User: The site on this target is mostly greasy: leucines, valines, an isoleucine and an alanine on helices and nearby loops. Acidic side chains sit around it, and a stretch of backbone offers hydrogen bonds. A binder has to cover the grease snugly without burying a charge or leaving a polar group unpaired. The target is an anti-sigma factor antagonist from a Planctomycetota bacterium, and the binder is a nanobody.
Target sequence: MRKFELKTQIVQKTLCARLSSDVDSGNAVILRSELAKAIQNGPPVVLLDLADVRKMDSAGIAVLVEMHDRLKQEGRQMGLINTPETVRGLLELLGVFEIYADMETGLKATKKLQANWQRLHDPTKPVE
Starting nanobody: EVQLVESGGGLVQAGGSLRLSCVASGIDIDLSLMAWYRQPPGNERDWVATIFPHITRYADSVKGRFTVSRDNAKNTLYLQMNSLEPEDTATYYCWDYFEDIWGQGTLVTVSS

Modelled complex:
């Protein structure tokens, strides 16, 4: 059994999180805990990097849906990057995720949401 | 052995309603990713609706008129079709993504 790891970094005020293994019932609880911790009080945009994910089952997908919905309720966004061919059909059938080719594309596509969120949540919001 | 068996098709007048059933055996549909597709006469299969825990999605052409649901106790997937139009005429299939199996289909004919 491969050890699960969530590797995170902040790039251009965006949380970039890479899943180190497949997402299934064997690691769904750990994934949920680590991802929830990583997104708590974090940036408005989260990009999940799926380059190392070869397959997902229903338990793993349910975690991603939960995190997507949680972020959406907060006016934030989750995007998926580097999606392998092995999961693309699954993700397209579900149709609820924002999917980008890579980190560069994801960062460009979410600049508007990032800027608008910063403006609305700036505690020093200036008078025009 | 995993099987999907559709039923409930038939002839209905435009504006009418039908409820299709897809009974599954050999799998538990509770956590399955399932979909309805339809094949109009002389055409390719088109996606209609998808169901997964907490997710339902619909093709634009049926949104607001069709509802997908499931009854886990009966291991059965449903498609409720309301306000039917002649363009809804097709053979309807249920499909399970993880097993990659299709039912035999059930014919729906909508007359004007």
């Amino acid at each position: 059994m491969r050890k699960f790891e969530l590797k995170t970094q902040i790039v251009q005020k965006t949380l970039c999180a890479r899943l180190s293994s497949d997402v299934d019932s064997g690691n769904a609880v750990i994934l949920r805990s680590e991802l929830a911790k990583a997104i708590q009080n974090g940036p408005p945009v989260v990009l999940l990097d799926l380059a190392d994910v070869r397959k997902m089952d229903s338990a793993g997908i349910a975690v991603l849906v939960e995190m997507h919905d949680r972020l959406k309720q907060e006016g934030r966004q989750m995007g998926l990057i580097n999606t392998p061919e092995t999961v693309r059909g699954l993700l397209e059938l579900l149709g609820v995720f924002e999917i980008y080719a890579d980190m560069e594309t994801g960062l460009k596509a979410t600049k508007k949401l990032q800027a608008n969120w910063q403006r609305l949540h700036d505690p020093t919001k200036p008078v025009e | 052995e995993v099987q999907l068996v559709e039923s409930g098709g038939g002839l209905v007048q435009a504006g009418g309603s039908l409820r299709l059933s897809c009974v599954a055996s050999g799998i538990d549909i509770d956590l399955s990713l399932m979909a309805w597709y339809r094949q109009p006469p002389g055409n390719e299969r088109d996606w209609v609706a998808t169901i997964f825990p907490h997710i339902t999605r619909y093709a634009d052409s049926v949104k607001g008129r069709f509802t997908v649901s499931r009854d886990n106790a009966k291991n059965t997937l449903y498609l409720q079709m309301n306000s039917l139009e002649p363009e809804d005429t097709a053979t309807y299939y249920c499909w399970d993504y993880f097993e990659d199996i299709w039912g035999q289909g059930t014919l729906v004919t909508v007359s004007s």
How does the starting nanobody meet that surface?

Reply: Everything here is computed, not measured: the structures are models, and the verdicts on binding are predictions taken from the model's own scoring of the interface. Residues are numbered sequentially along each chain, so nanobody numbers may differ from antibody schemes.

In the starting model, the binder's Phe52, in CDR2, covers the target's Ser58, Ile61, Ala62 and Leu94. Beside it, Ile55 packs against the target's Val65 and Val96, while the Arg57 side chain hydrogen-bonds to the backbone of target Leu93 and lies along Leu94 and Gly95. From CDR1, Leu33 rests on the target's Leu93 and Leu94, and the backbone of Leu31 hydrogen-bonds to Ser58. CDR3 adds three aromatics: Trp95 on target Leu93, Tyr97 on Leu90 and Leu93, and Phe98 on Asp57 and Ile61.

User: The first step is Arg57Phe, at the end of CDR2. What does swapping a long charged side chain for an aromatic ring do?

Reply: Arg57Phe is predicted to weaken binding greatly, so the parent sequence stays as it is. Arg57 gives the parent a side-chain hydrogen bond to the backbone of the target's Leu93, plus packing on Leu94 and Gly95. With Phe57 the model finds no placement it trusts, so there are no new contacts to read. A likely reason is that phenylalanine cannot replace the lost hydrogen bond.

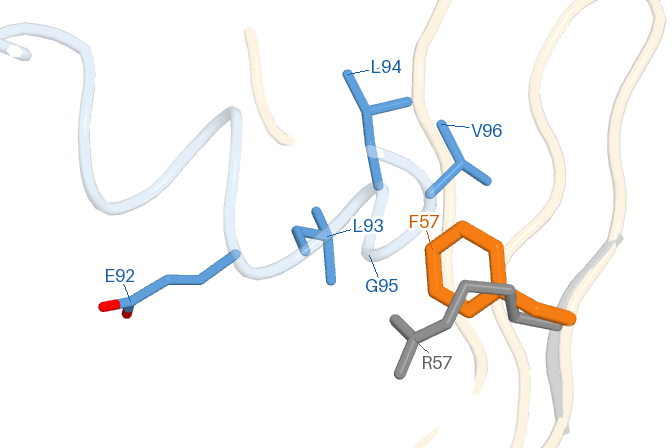
Arg57Phe laid onto the parent pose, with the old side chain in gray, the new one in orange and target residues, including Leu93, Leu94 and Gly95, in blue. In every panel, a dashed line is a polar contact in that particular model; only those that persist from model to model count as bonds in the text.

User: Next, three mutations together: Leu31Arg in CDR1, Arg57Asn in CDR2 and Asp100Asn in CDR3. How does the set fare?

Reply: The set is predicted to boost binding, and all three mutations enter the parent sequence. Asn57 keeps the side-chain hydrogen bond to the target's Leu93 backbone and the packing on Leu94, though it gives up Gly95. Arg31 makes the same backbone hydrogen bond to target Ser58 that Leu31 made, and residue 100 has no steady contact before or after. Nearby, the binder's Trp47 now reaches target Leu93, and Ile55 reaches Leu94, while Leu33 moves off Leu93. Asparagine may suit position 57 because it is polar yet compact, but the three changes are not separated, so none can claim the gain.

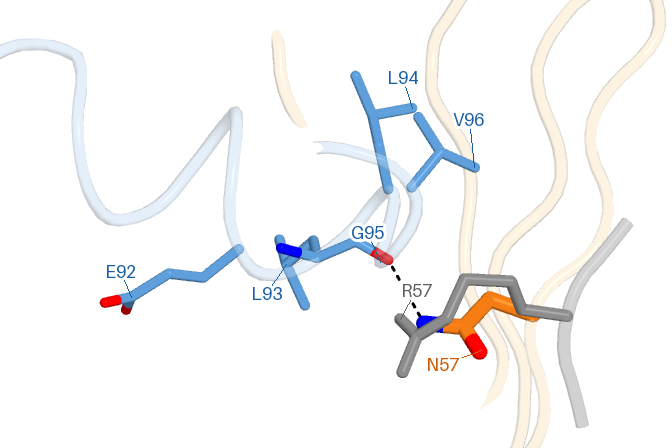
Arg57Asn beside the target's Leu93, Leu94 and Gly95.

User: What about Arg31Lys in CDR1, one positive side chain for another?

Reply: Predicted affinity is about the same, and Arg31 is retained. In both versions the residue's backbone, not its side chain, hydrogen-bonds to the target's Ser58. That probably explains the indifference: the part that changes is not the part making the contact.

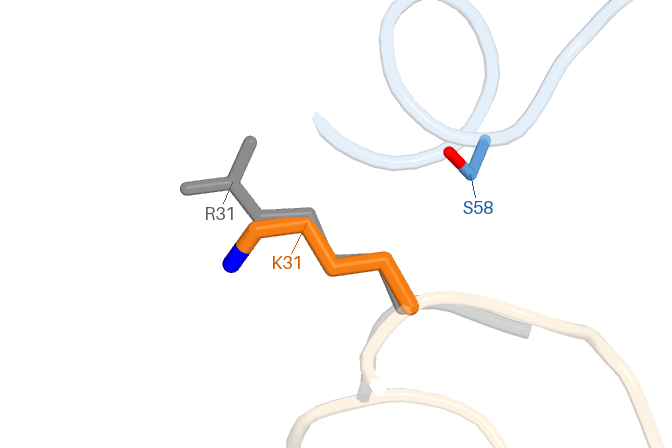
Arg31Lys near the target's Ser58.

User: Now Leu33Val in CDR1 with Phe52Glu in CDR2. One trims a greasy side chain; the other puts a charge in place of a ring.

Reply: Together they are strongly disfavored by the calculation, and neither is kept. In the parent, Leu33 packs on the target's Leu90 and Leu94, and Phe52 covers Ser58, Ile61, Ala62 and Leu94. The double mutant has no reliable modelled pose. The natural suspect is Glu52, since a negative charge is costly to bury against isoleucine, alanine and leucine, but this pair alone cannot prove it.

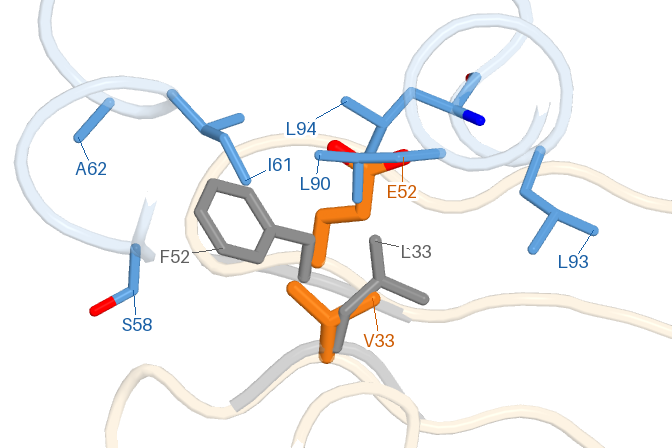
Phe52Glu and Leu33Val laid onto the parent pose, near the target's Ile61, Ala62, Leu90 and Leu94.

User: A gentler change at that position, then: Phe52Tyr, combined with Arg31Met in CDR1 and Trp95Tyr in CDR3.

Reply: This triple mutant is predicted to bind much more weakly, so the parent sequence carries on unchanged. Phe52 has its greasy patch to cover, Trp95 packs on the target's Leu93, and residue 31 offers its backbone to Ser58; none of these contacts can be confirmed in the variant, whose pose is unreliable. Tyrosine adds a polar hydroxyl at 52 and is smaller than tryptophan at 95. Either could plausibly hurt, and the step does not say which does.

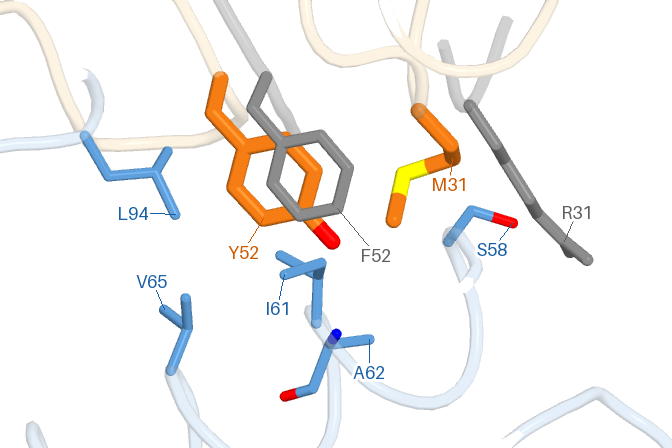
Phe52Tyr and Arg31Met, with the target's Ser58, Ile61, Ala62 and Leu94.

User: And Leu33Ser in CDR1 with Asn57Asp in CDR2?

Reply: The pair is predicted to diminish binding severely, and it is dropped. Leu33 packs on the target's Leu90 and Leu94; Asn57 hydrogen-bonds through its side chain to the Leu93 backbone and touches Leu94. Once more, the model cannot place the variant with confidence. Serine offers little greasy surface to two leucines, and aspartate brings a negative charge in place of a neutral side chain of similar size. Both are reasonable explanations, and they remain entangled.

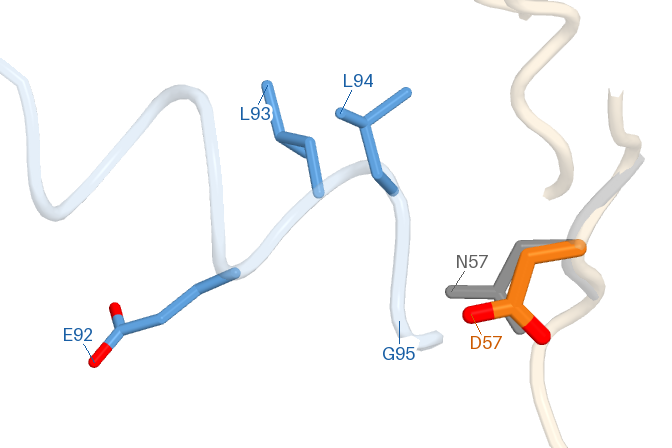
Asn57Asp laid onto the parent pose, beside the target's Leu93 and Leu94.

User: Asp28Ile, early in CDR1, trades a charge for a greasy side chain. Does it matter?

Reply: The calculation barely distinguishes it from the parent sequence, which keeps Asp28. Neither aspartate nor isoleucine makes a steady contact with the target, so a flat result is unsurprising: this position appears to lie outside the working interface.

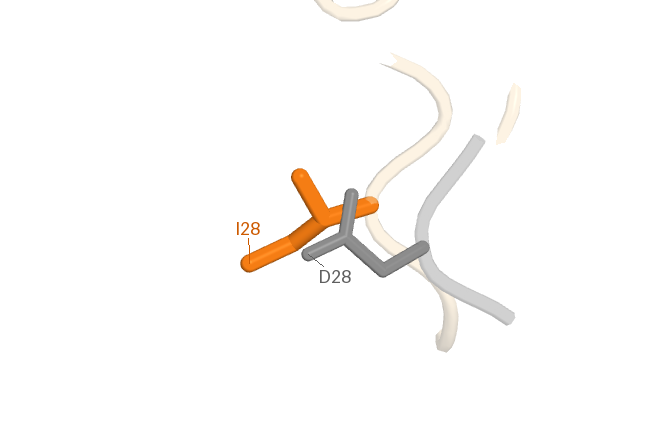
Asp28Ile, with no target residue close enough to be drawn.

User: Next is Phe52Glu again, this time with Tyr97Leu in CDR3.

Reply: Predicted affinity is far lower, and both mutations are discarded. Phe52 still covers the target's Ser58, Ile61, Ala62 and Leu94 in the parent, and Tyr97 packs on Leu90. The variant yields no dependable pose. Glu52 has now appeared in two heavily disfavored combinations, which fits the idea that a charge is unwelcome on this greasy patch. Leu97, which gives up an aromatic ring, may contribute too.

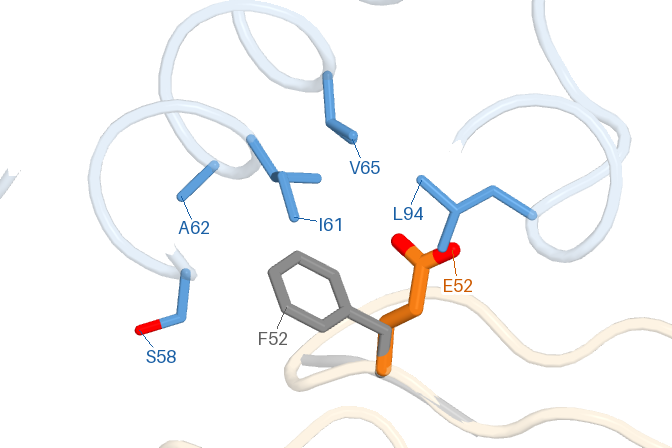
Phe52Glu laid onto the parent pose, with the target's Ser58, Ile61, Ala62 and Leu94.

User: Arg31Glu reverses the charge in CDR1. What then?

Reply: Predicted binding hardly moves, and the parent sequence keeps Arg31. The contact with the target's Ser58 does loosen, from a backbone hydrogen bond to a marginal touch, yet the verdict does not follow it. Since lysine was also neutral here, the side chain's charge seems to matter little.

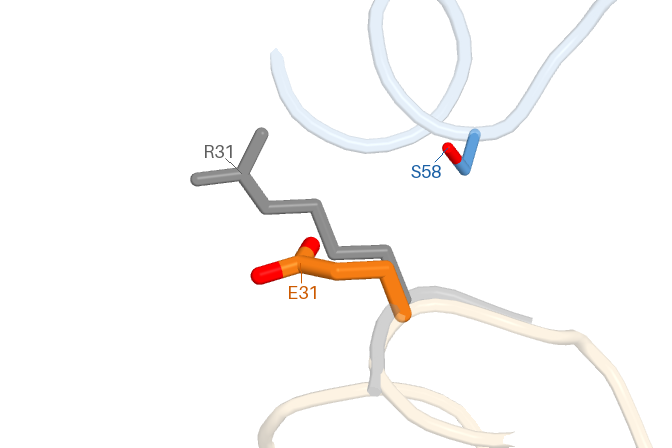
Arg31Glu near the target's Ser58.

User: Three at once now: Arg31Lys in CDR1, Asn57Gly in CDR2 and Tyr97His in CDR3.

Reply: The trio is predicted to weaken binding drastically, and none of it is adopted. Lys31 was neutral on its own, so suspicion shifts to the other two. Glycine has no side chain with which to make Asn57's hydrogen bond to the target's Leu93 backbone or its packing on Leu94. Histidine is a smaller, more polar ring than the tyrosine that packs on Leu90. No trustworthy pose emerges, so the two cannot be told apart.

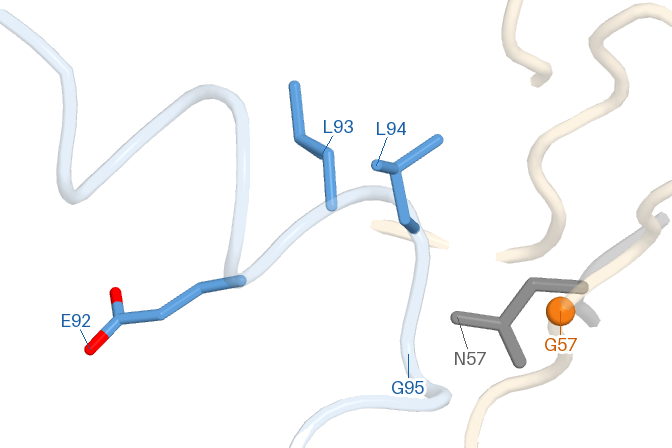
Asn57Gly beside the target's Leu93, Leu94 and Gly95.

User: Ile55Val in CDR2 removes a single methylene group. Is that enough to register?

Reply: It is: Ile55Val is predicted to strengthen binding, and Val55 joins the parent sequence. As the only mutation in this step, it gets the credit. The listed contacts do not explain the gain, because both side chains pack on the target's Val65, Leu94 and Val96. Perhaps the slightly smaller valine fits with less crowding, but that is only an inference.

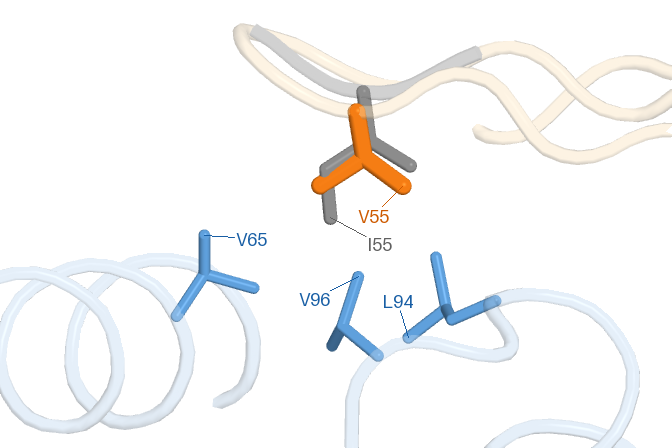
Ile55Val against the target's Val65, Leu94 and Val96.

User: Leu33Val returns, now paired with Pro53Leu in CDR2. What does the model say?

Reply: This pair is favored by the calculation, and both mutations are carried forward. Val33 keeps Leu33's packing on the target's Leu90 and Leu94. Pro53 had no steady contact, whereas Leu53 packs on Ala62, adding greasy surface where the target is greasy. Elsewhere, the binder's His54 gains a hydrogen bond to target Asp69, the Arg31 backbone bond to Ser58 reappears, and Val55 lets go of Leu94. The new Ala62 contact is a plausible source of the improvement, though the pair is not split. Val33 is evidently tolerable in this setting, which makes Glu52 the stronger suspect in the earlier pairing.

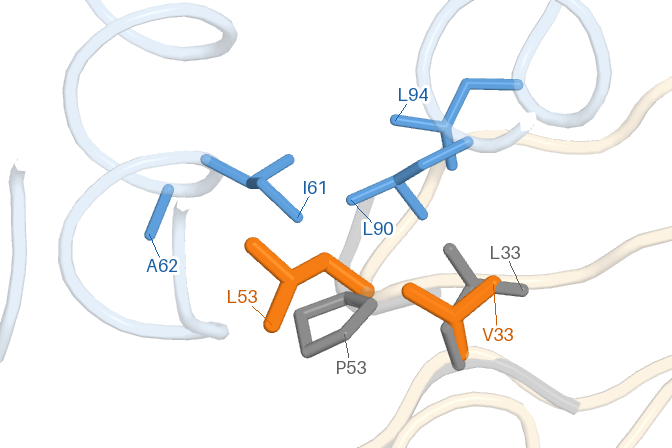
Leu33Val and Pro53Leu, with the target's Ala62, Leu90 and Leu94.

User: Then Phe52Asn and Leu53Tyr in CDR2, with Phe98Leu in CDR3?

Reply: The combination is predicted to bind far more weakly, and the parent sequence is untouched. It replaces Phe52 on its greasy patch, Leu53 on the target's Ala62, and Phe98, which packs on Asp57, Ser58 and Leu90. The model commits to no pose for it. Asparagine is small and polar where Phe52 supplies a broad greasy ring, so it is a fair suspect, but three simultaneous changes leave the blame shared.

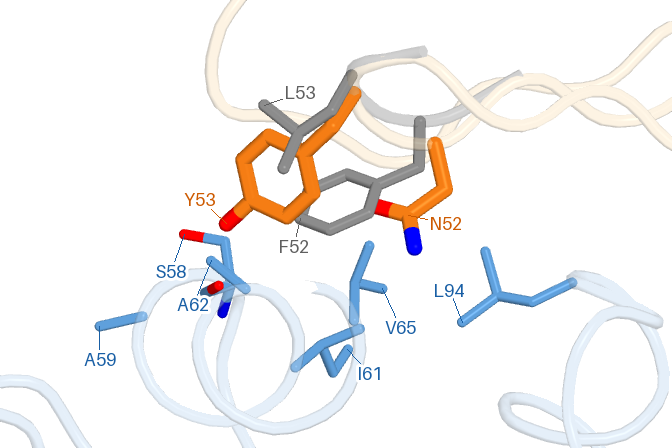
Phe52Asn and Leu53Tyr laid onto the parent pose, near the target's Ser58, Ile61, Ala62 and Leu94.

User: Leu53Phe in CDR2 with Phe98His in CDR3: how does that pair do?

Reply: It is predicted to diminish binding by a wide margin, so Leu53 and Phe98 both stay. Here the contacts can be compared. Phe53 still packs on the target's Ala62, but His98 keeps only a faint touch on Ser58, where Phe98 also packed on Asp57 and Leu90. That points towards the loss of a greasy ring at 98, without clearing Phe53.

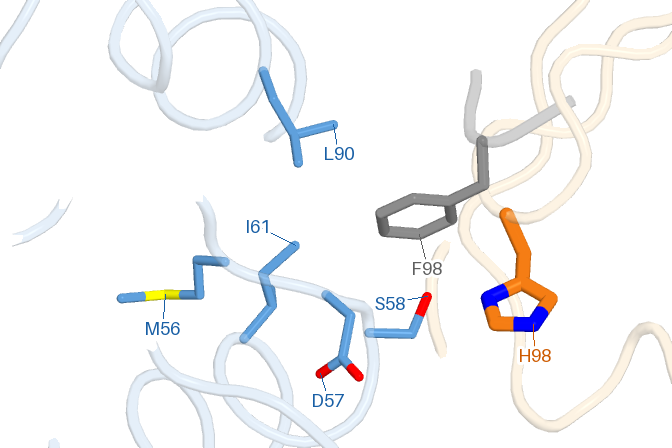
Phe98His near the target's Asp57, Ser58 and Leu90.

User: Does Arg31Glu behave differently now that the parent sequence has changed?

Reply: No, predicted affinity again stays level, and Arg31 remains. This time the backbone hydrogen bond to the target's Ser58 is fully preserved with Glu31. The tolerance seen before therefore holds in the newer background, consistent with a position that works through its backbone.

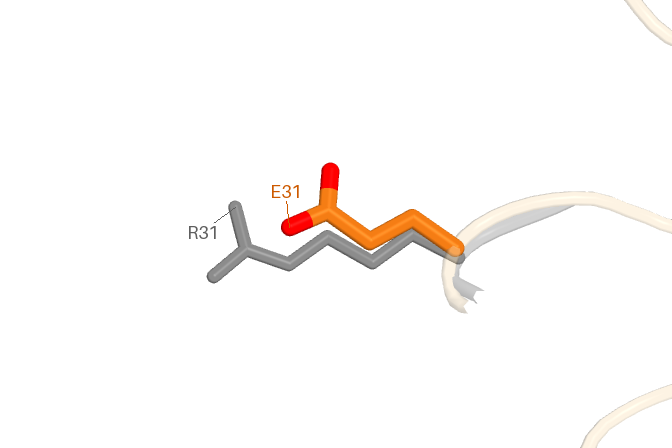
Arg31Glu in the updated parent, with no target residue close enough to be drawn.

User: Val55Tyr in CDR2 puts a large aromatic ring where a small side chain sits. What happens?

Reply: Val55Tyr is predicted to bind more weakly, a plain loss rather than a collapse, and Val55 is kept. On paper the contacts look richer: Tyr55 still packs on the target's Val65 and Val96 and gains a hydrogen bond to Asp69. They do not explain the result. The bulk of the ring may carry a cost that a contact list misses.

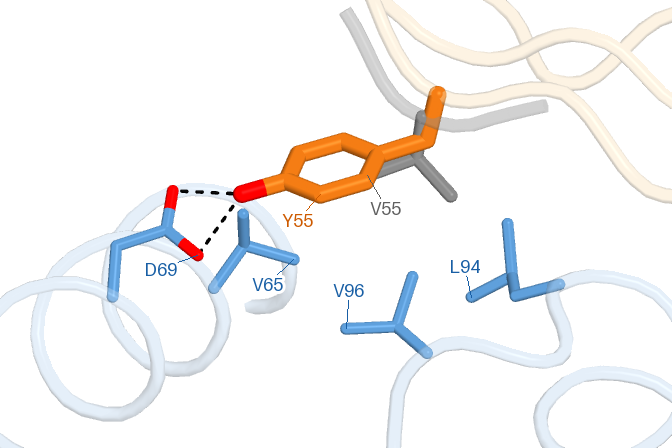
Val55Tyr with the target's Val65, Asp69 and Val96.

User: What about two modest enlargements, Val33Ile in CDR1 and Leu53Phe in CDR2?

Reply: Predicted affinity is lower, again plainly but not severely, and the parent sequence holds. Ile33 packs on the target's Leu90 and Leu94 just as Val33 does, and Phe53 rests on Ala62 just as Leu53 does. The contacts offer no explanation. Extra bulk in one or both places may be slightly too much, but the pair is not separated.

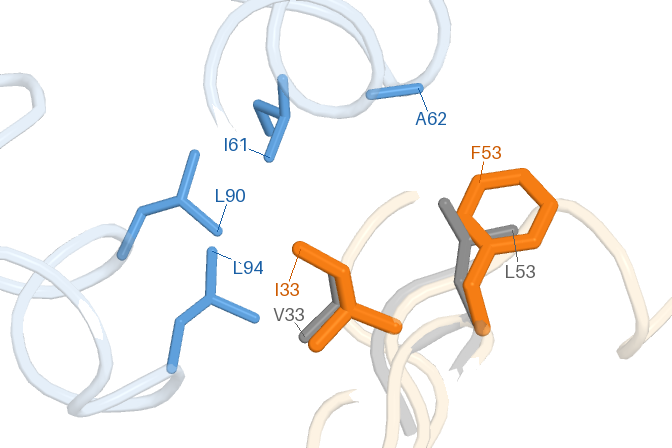
Val33Ile and Leu53Phe, with the target's Ala62, Leu90 and Leu94.

User: And Leu53Ser with Asn57Ser in CDR2, plus Tyr97Trp in CDR3?

Reply: The set is strongly disfavored by the calculation and goes no further. Ser53 loses the packing on the target's Ala62. Ser57 keeps a side-chain hydrogen bond to the Leu93 backbone and adds one to that of Leu94, but loses Asn57's packing on Leu94 and Gly95. Trp97 stays on Leu90. Lost greasy contact in CDR2 is the likeliest cause, though the larger ring at 97 is not excluded.

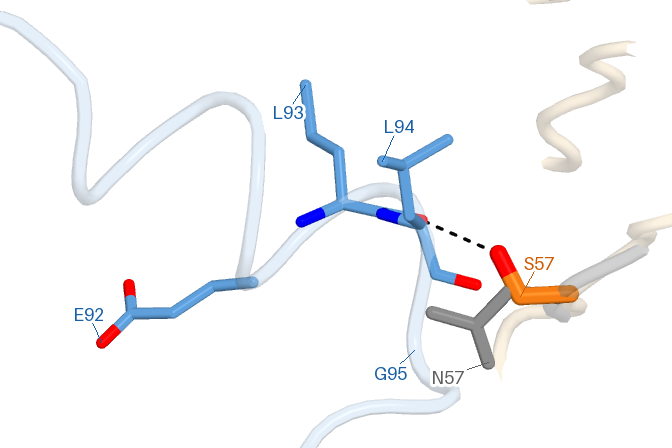
Asn57Ser beside the target's Leu93, Leu94 and Gly95.

User: Which sequence does all this leave as the best?

Reply: It is the parent sequence that emerged from the Leu33Val and Pro53Leu step. Relative to the start it carries Leu31Arg, Leu33Val, Pro53Leu, Ile55Val, Arg57Asn and Asp100Asn, and its predicted affinity is far higher.
Final nanobody: EVQLVESGGGLVQAGGSLRLSCVASGIDIDRSVMAWYRQPPGNERDWVATIFLHVTNYADSVKGRFTVSRDNAKNTLYLQMNSLEPEDTATYYCWDYFENIWGQGTLVTVSS

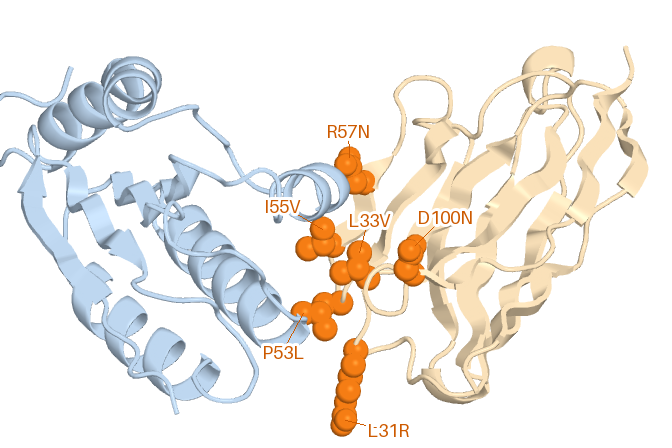
The whole final complex, with the target in pale blue, the nanobody in pale orange and the side chains that differ from the start as orange spheres.

User: So what does this target want from a binder?

Reply: The predictions favor a greasy, closely fitted surface with a few well-placed polar contacts. At the center is Phe52, over the target's Ser58, Ile61, Ala62 and Leu94. Glutamate, tyrosine and asparagine there all came in heavily disfavored combinations, so a plain aromatic ring looks safest, though no replacement was tested alone.

Around it, medium-sized greasy side chains do well: valine at 33, leucine at 53 and valine at 55. Only position 55 has clean evidence, with valine predicted better than isoleucine or tyrosine. Position 57 wants a side chain that both hydrogen-bonds to the Leu93 backbone and packs on Leu94, as asparagine does. Phenylalanine failed there alone in the calculation; aspartate, glycine and serine did so only in company.

In CDR3, the predictions favor keeping Trp95, Tyr97 and Phe98 against the target's leucines, again with doubt because their replacements always came with other changes. Position 31 accepts arginine, lysine or glutamate, since its backbone makes the contact, and position 28 is similarly free. His54, hydrogen-bonded to Asp69, was never varied, so its worth is open.

What to avoid, on this evidence, is charge or small polar groups on the greasy patch, and extra bulk where a snug side chain already fits. A longer contact list is no guarantee either: Tyr55 gained a hydrogen bond and was still predicted to bind more weakly.